Substitutions in a nanobody against a DUF4926 domain-containing protein

The target is a DUF4926 domain-containing protein from Cyanobacteriota.

Target sequence: MNFKEYDVVALTEEIQALHKETQQPIRLIPGQVGTILMDFEGRAYLVDFADAHGKTYAMETIPGERLMLLIYEPLLAVA

Starting nanobody, numbered sequentially along the chain: QVQLQESGGGLVQAGGSLTLSCAVSGLTLSNPAMGWFRQAPGKEREFVAAIEWSDGKPYYTDSVKGRFTISRDNAKNTVFLQMNSLKPEDTAVYYCAAMLFPSSSSSSPGISHTYWGQGTQVTVSS

Backbone model:
Amino acid sequence: MNFKEYDVVALTEEIQALHKETQQPIRLIPGQVGTILMDFEGRAYLVDFADAHGKTYAMETIPGERLMLLIYEPLLAVA
Amino acid sequence: QVQLQESGGGLVQAGGSLTLSCAVSGLTLSNPAMGWFRQAPGKEREFVAAIEWSDGKPYYTDSVKGRFTISRDNAKNTVFLQMNSLKPEDTAVYYCAAMLFPSSSSSSPGISHTYWGQGTQVTVSS
């Protein structure tokens, strides 16, 4: 599944990343929410992980198989 | 360890040009993307441009398309940002970044690291 720029996604597997400000190791776990900033031809995606106030704490390149699209509105059922 | 060294920043008048460069050491560059981000005072760091190291495919944010060109020199492990038609709105600290793709999905935990340079100031006066 290819993600598009500005899609909202969640991690499906844990990764170890670096905090943007402190550069110290942090854990991003399944359920961690981010926004797609760049698509590297489906091989990986630059993801912006921001806190509840919109402040970015990590920006990481993640393979698509470790991401799940978050969908806000229900899809219409086909009769 | 990994070091990113930016250079080429400075003061320039609107409509002018600058070339930023970023030399990378301590990193095996088999599959990263390299790029530039910028942060103006009181604003969040924003994506500017990136280049895939393997094939040189470039990516740009909309506000710089047609004005900025990213390029690379594989022999020197260096990425460049040619900035033309500069505007006061381009004033920011520009950061070089190395964005490593995670090496294996079978590892637990996987490792994904974005390495940042220290930044170089670009100031565009009107």
């Amino acid at each position: 599944m290819n993600f598009k720029e500005y899609d909202v996604v969640a991690l499906t597997e844990e990764i170890q990343a670096l905090h943007k400000e402190t550069q110290q190791p942090i854990r991003l776990i399944p359920g961690q929410v981010g926004t797609i900033l760049m698509d590297f031809e489906g091989r990986a995606y630059l993801v912006d992980f921001a806190d509840a106030h919109g402040k970015t704490y990590a920006m990481e390149t993640i393979p698509g198989e470790r991401l799940m699209l978050l969908i806000y509105e229900p899809l219409l059922a086909v009769a | 360890q990994v070091q990113l060294q930016e250079s080429g920043g400075g003061l320039v008048q609107a409509g002018g040009s600058l070339t930023l460069s970023c030399a990378v050491s301590g990193l095996t560059l088999s599959n990263p993307a390299m790029g530039w981000f910028r942060q103006a005072p009181g604003k969040e760091r924003e994506f500017v441009a990136a280049i895939e190291w393997s094939d040189g495919k470039p990516y740009y944010t909309d506000s710089v398309k047609g004005r900025f060109t990213i390029s690379r020199d594989n022999a020197k492990n260096t990425v460049f940002l040619q900035m033309n038609s500069l505007k006061p709105e381009d004033t920011a600290v520009y950061y070089c970044a190395a964005m490593l793709f995670p090496s294996s999905s079978s590892s637990s935990p996987g490792i994904s690291h974005t390495y940042w340079g220290q930044g170089t100031q670009v100031t565009v006066s009107s």

Every structure and binding effect described here comes from prediction, and none has been measured.

Round 1. Q: What does L100V, in the nanobody's CDR3, do to the starting design? A: Predicted binding is reduced. Valine is shorter than leucine and branches nearer the backbone, but neither design can be placed reliably on the target, so no contact accounts for the difference. The starting design remains the running best.

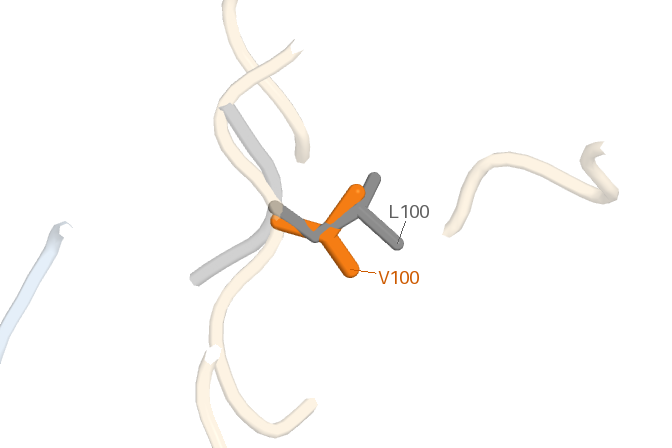
L100V, with no target residue near enough to draw; close-ups show the old side chain in gray, the new one in orange and target residues in blue. Throughout, dashed lines are the polar contacts of just the one model drawn; a bond that most other predictions lack is treated as absent in the text.

Round 2. Q: How does the nanobody fare with D55I in CDR2 and H113R in CDR3? A: It is less likely to bind, by the model. One substitution removes a negative charge and the other adds a positive one. The binding arrangement is uncertain before and after, and their effects cannot be separated. Neither is kept.

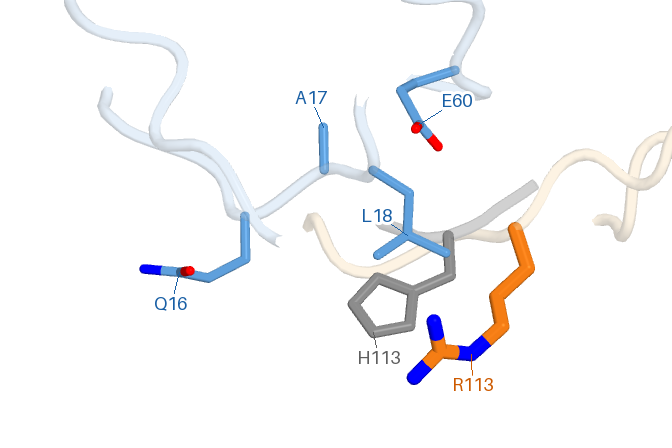
H113R with target residues Q16, A17, L18 and E60.

Round 3. Q: What happens when CDR3 takes both P102Y and H113L? A: Predicted affinity decreases. A large aromatic side chain replaces the rigid proline, and an aliphatic one replaces histidine. With no dependable picture of the complex, the cause stays open, and the pair is dropped.

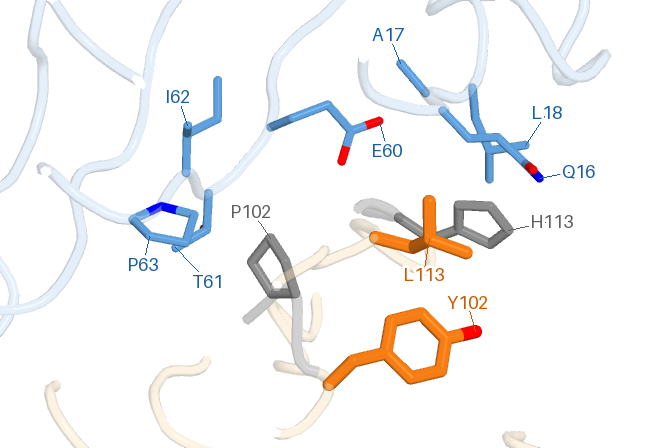
H113L and P102Y with target residues Q16, A17, L18, E60, T61, I62 and P63.

Round 4. Q: Suppose Y59I in CDR2 is combined with S112N in CDR3? A: Predicted affinity is lower than for the starting design, which stays in place. Position 59 loses its ring and position 112 gains a larger polar group, but the docking is still too uncertain to connect either to the target.

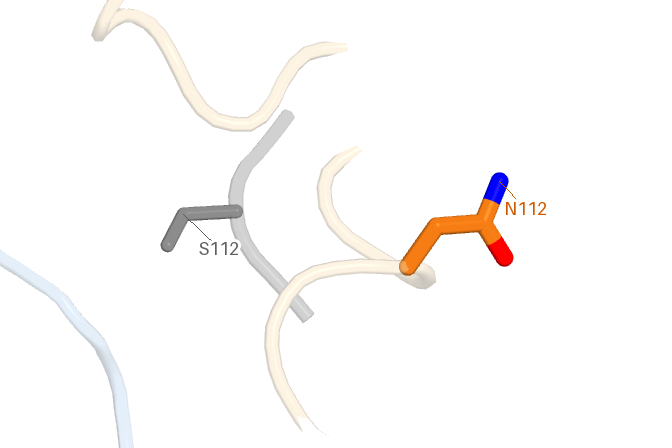
S112N, with the old binder laid onto the new pose and no target residue close enough to draw.

Round 5. Q: What about Y59S on its own? A: It is predicted to destabilize the complex and is set aside. Serine keeps a hydroxyl while giving up the ring, which hints that a hydroxyl alone cannot stand in for tyrosine. There are no trustworthy contacts to check that against.

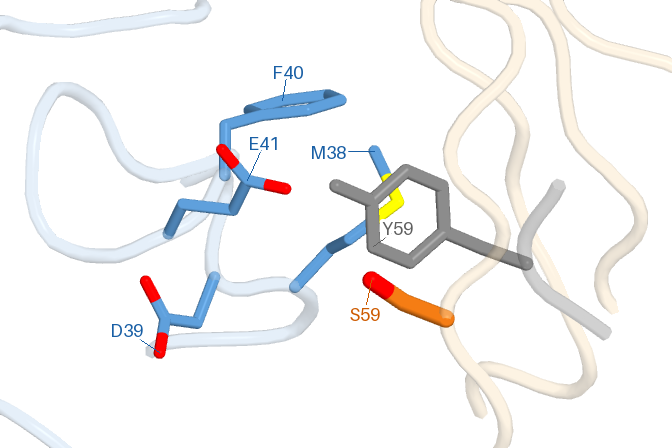
Y59S with target residues M38, D39, F40 and E41.

Round 6. Q: How does H113L perform without a second substitution? A: Predicted binding is reduced. The nanobody still finds no convincing position, so the structural reason is unknown. Leucine does not improve on histidine in this background, and the starting design is still the running best.

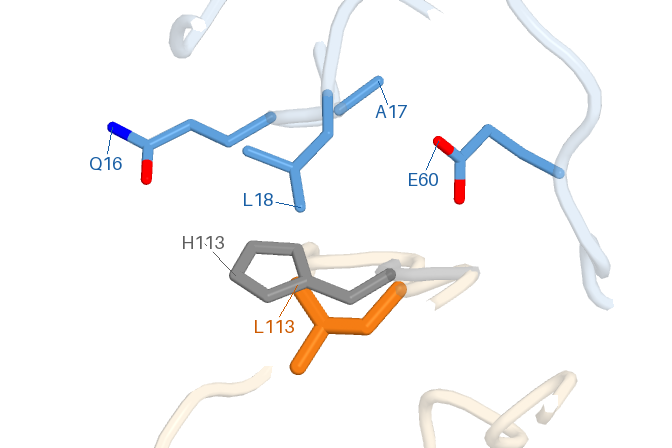
H113L with target residues Q16, A17, L18 and E60.

Round 7. Q: What comes of pairing P102S with H113Y in CDR3? A: The nanobody is far more likely to bind, by the model, and both substitutions enter the running best. Where there was no reliable arrangement, there is now a defined interface. Its Y113 lies against the target's strand residues Q16, A17 and L18 and hydrogen-bonds to Q16, while its S102 only brushes the target's P63 and R66. A broad ring plausibly covers that strand well, and removing proline may free CDR3 to settle. Since they arrive together, neither substitution can claim the gain alone.

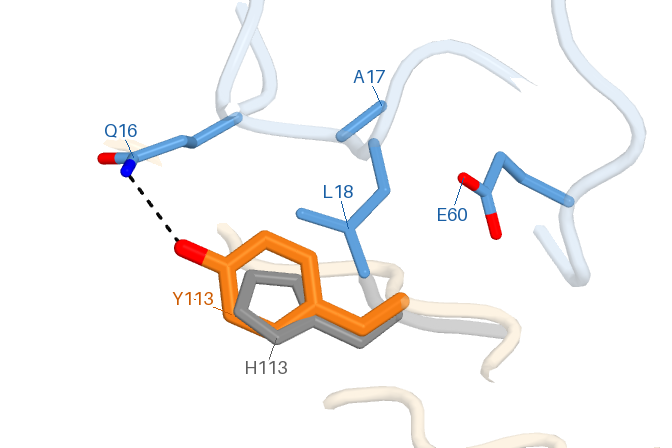
H113Y with target residues Q16, A17, L18 and E60.

Round 8. Q: Starting from this running best, what is the effect of D55S in CDR2? A: Predicted affinity falls sharply, and D55 stays. The aspartate has no consistent contact with the target, yet with serine the complex loses its defined arrangement. The contacts do not explain this, though an effect on loop shape or overall charge is possible.

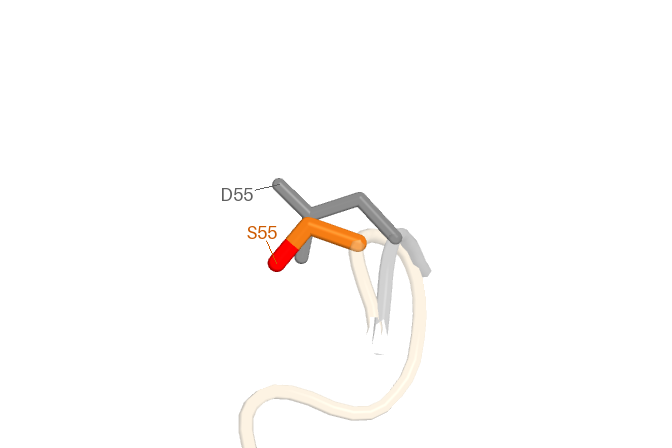
D55S, with no target residue within drawing range.

Round 9. Q: How do F101I and S112P, both in CDR3, change the prediction? A: They are predicted to destabilize the complex greatly and are discarded. In the running best, F101 rests on the target's A44 and T61. The nanobody's S112 pairs backbone to backbone with the target's Q16 and also hydrogen-bonds to the backbone of T61. The variant has no reliable placement. Proline lacks both a backbone NH and a hydroxyl, and isoleucine lacks a flat ring, so either could be responsible.

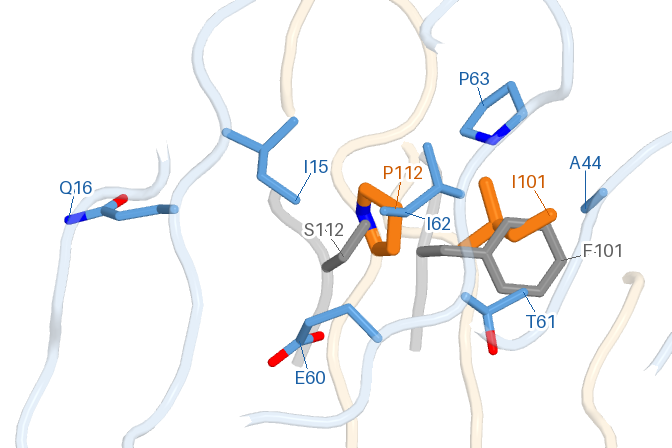
S112P and F101I with target residues I15, Q16, A44, E60, T61, I62 and P63.

Round 10. Q: What does Y59V do in CDR2? A: Predicted affinity is much lower, so tyrosine is retained. Y59 spans the target's M38, F40 and E41, whereas valine reaches only F40. Elsewhere, the nanobody's F47 leaves the target's L46, and its E52 loses a salt bridge to the target's R43. A like-charge approach between nanobody D62 and target E5 also disappears, evidently without making up the loss. Valine seems too small for this patch, which fits the earlier declines with serine and, in a pair, isoleucine.

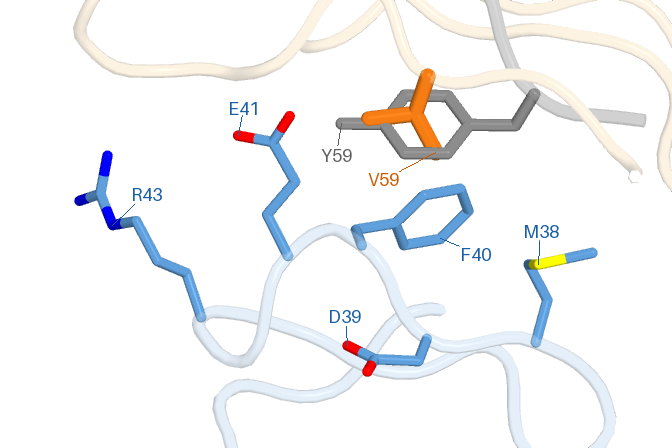
Y59V with target residues M38, D39, F40, E41 and R43.

Round 11. Q: And if CDR3 receives P109R? A: The design is far less likely to bind, by the model, and P109 is kept. Proline sits against the target's E14 and I15. Arginine might seem a natural partner for that glutamate, but the variant cannot be docked with confidence. Proline's compact shape or its restraint on the loop may matter more than a possible charge pair.

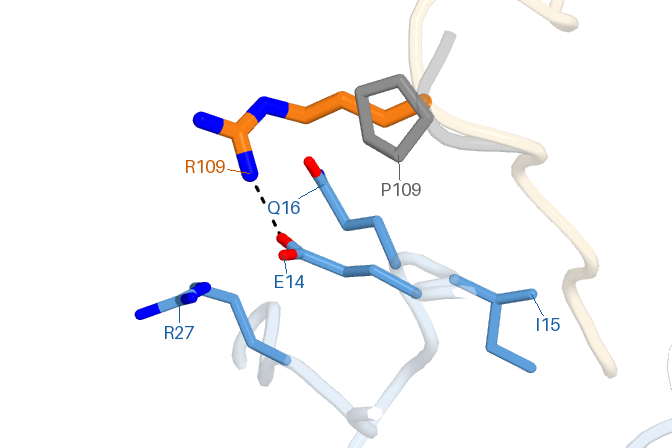
P109R with target residues E14, I15, Q16 and R27.

Round 12. Q: What follows from S103N together with I111L in CDR3? A: Predicted binding is greatly reduced, and neither is carried forward. The nanobody's S103 only grazes the target's E65, and its I111 only grazes Q16 and R66, yet the variant has no settled position. Such light contacts do not explain so large a loss. One or both substitutions may disturb the shape of CDR3.

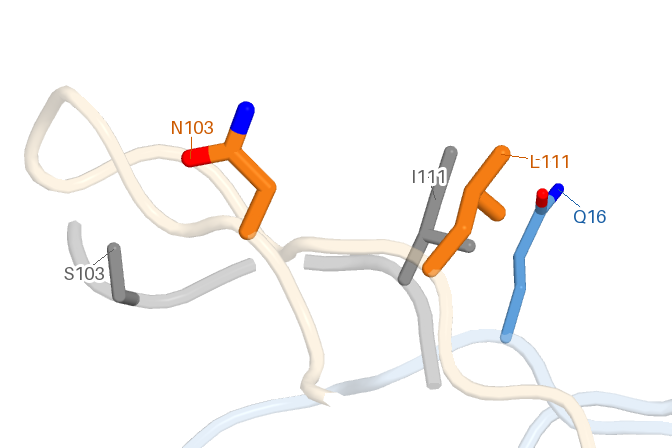
I111L and S103N with target residue Q16.

Round 13. Q: What is the result of A33L in CDR1? A: Predicted affinity increases greatly, and L33 joins the running best. Alanine makes no lasting contact, whereas leucine reaches the target's F40. The nanobody's F47 now also meets F40, its F101 leans on the target's R43, and its N31 gains a backbone hydrogen bond to R43. The like-charge approach of nanobody D62 to target E5 goes, as does a backbone hydrogen bond from nanobody S104 to target R66. The longer nonpolar side chain probably fills space beside the F40 ring and helps neighboring residues seat.

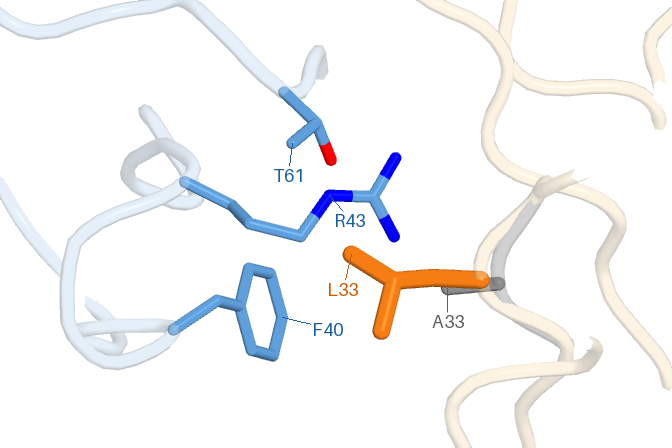
A33L with target residues F40, R43 and T61.

Round 14. Q: How does CDR1 respond to N31D combined with L33A? A: Predicted affinity drops steeply, so N31 and L33 stay. D31 loses the backbone hydrogen bond to the target's R43, and A33 scarcely reaches F40. The nanobody's F47 also leaves F40, and its F101 leaves R43 and A44. New contacts, from nanobody P32, F101 and S112 to target T61, I15 and E60 respectively, appear not to compensate. Losing leucine could explain much of this, given round 13, but the share due to N31D is unknown.

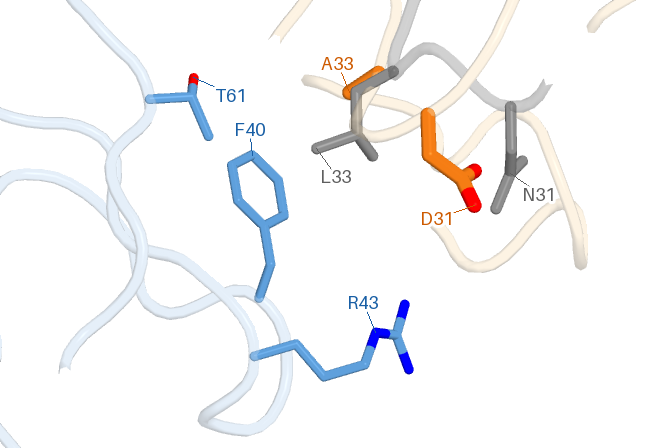
L33A and N31D with target residues F40, R43 and T61.

Round 15. Q: What happens with Y59W in CDR2 and G110I in CDR3? A: The pair is predicted to destabilize the complex severely and is not adopted. Tryptophan covers the target's M38, F40 and E41, as tyrosine does. I110 keeps glycine's backbone pairing with the target's Q16 and adds packing on R66. However, the nanobody's N31 and S102 lose their backbone hydrogen bonds to R43 and R66 respectively, and its A50 comes off F40. Extra bulk at either site may shift the fit, even while the local contacts survive.

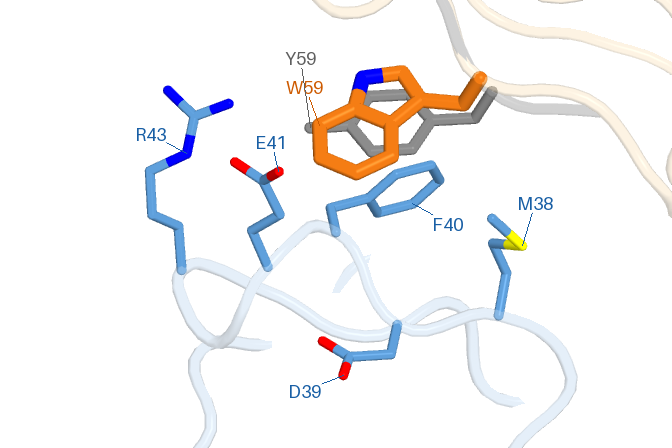
Y59W with target residues M38, D39, F40, E41 and R43.

Round 16. Q: What does Y113F, which removes a hydroxyl in CDR3, do? A: Predicted binding is essentially unchanged, and the running best keeps tyrosine. Phenylalanine loses the hydrogen bond to the target's Q16 but still lies on Q16, A17 and L18. This suggests that the six-membered ring supplies most of what the position contributes, consistent with the poorer prediction for leucine in the starting background.

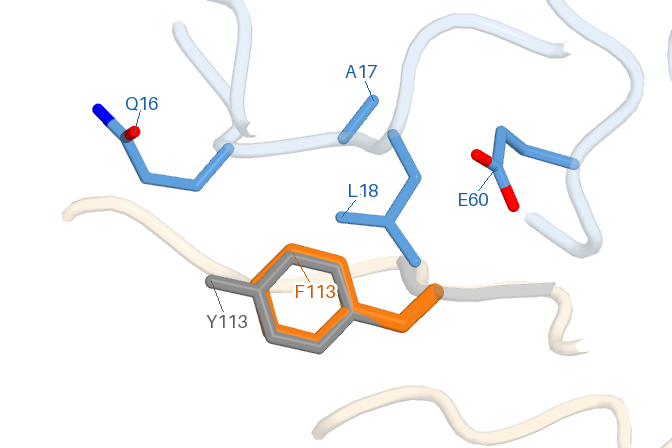
Y113F with target residues Q16, A17, L18 and E60.

Round 17. Q: How does E52Q, which removes a charge in CDR2, turn out? A: Predicted affinity is far lower, and E52 is retained. The glutamate lies against the target's R43 and forms a salt bridge with it, while the glutamine variant has no dependable binding arrangement. Because the two side chains are nearly the same size, the negative charge is probably what matters.

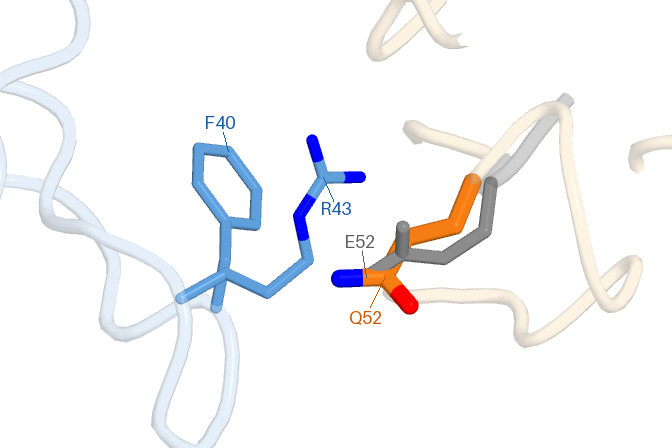
E52Q, with the variant laid onto the earlier design's pose, beside target residues F40 and R43.

Round 18. Q: What is the effect of I111V in CDR3? A: Predicted affinity stays about the same, and the running best keeps I111. Isoleucine lightly touches the target's Q16 and R66, and valine just Q16, so little is given up. Both branch at the beta carbon, unlike the leucine of round 12. That may matter for loop shape, although S103N clouds the comparison.

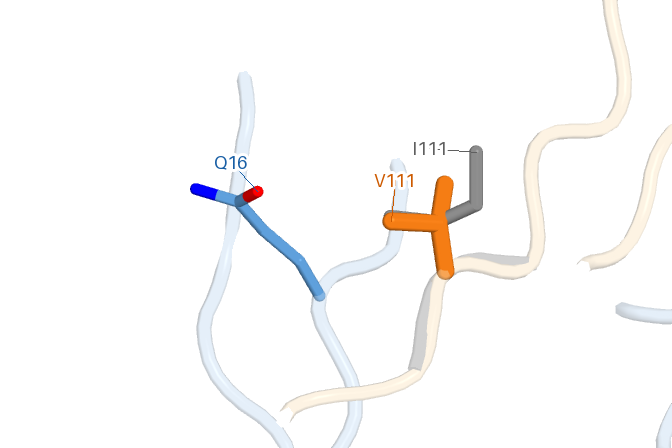
I111V with target residue Q16.

The best design overall is the one from round 13. It carries A33L, P102S and H113Y, has a confidently modelled interface, and is far more likely to bind than the starting nanobody, by the model.

Final sequence: QVQLQESGGGLVQAGGSLTLSCAVSGLTLSNPLMGWFRQAPGKEREFVAAIEWSDGKPYYTDSVKGRFTISRDNAKNTVFLQMNSLKPEDTAVYYCAAMLFSSSSSSSPGISYTYWGQGTQVTVSS

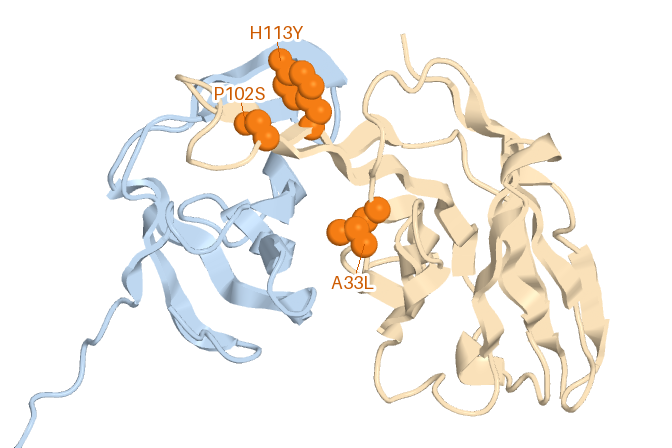
The whole final complex, with the target in pale blue, the binder in pale orange and side chains that differ from the start as orange spheres.

What does this target want from a binder? Around its M38 and F40, the predictions favor nonpolar and aromatic cover, supplied by the nanobody's L33, F47, A50 and Y59. Leucine at 33 and tyrosine at 59 have the clearest support. Beside this patch, they favor a negative charge at nanobody position 52, facing the target's R43. The modelled complex also pairs nanobody K57 with target E41 and sets framework residues F37 and W116 on target M59, though these go untested.

In CDR3, the predictions favor tyrosine or phenylalanine at 113, over the target's Q16, A17 and L18. They favor keeping P109 against E14, and either isoleucine or valine suits 111. The nanobody's G110 and S112 pair with the backbone of target Q16, its F101 rests on R43, A44, T61 and P63, and its S102 and S103 hydrogen-bond to R66. These five are varied only in pairs, so their individual needs are less certain.

The predictions argue against shrinking the side chains that cover the target's F40, neutralizing the nanobody's E52, or placing arginine at 109. They also counsel caution with residues that hardly meet the target, since replacing the nanobody's D55 with serine is enough to lose the modelled complex.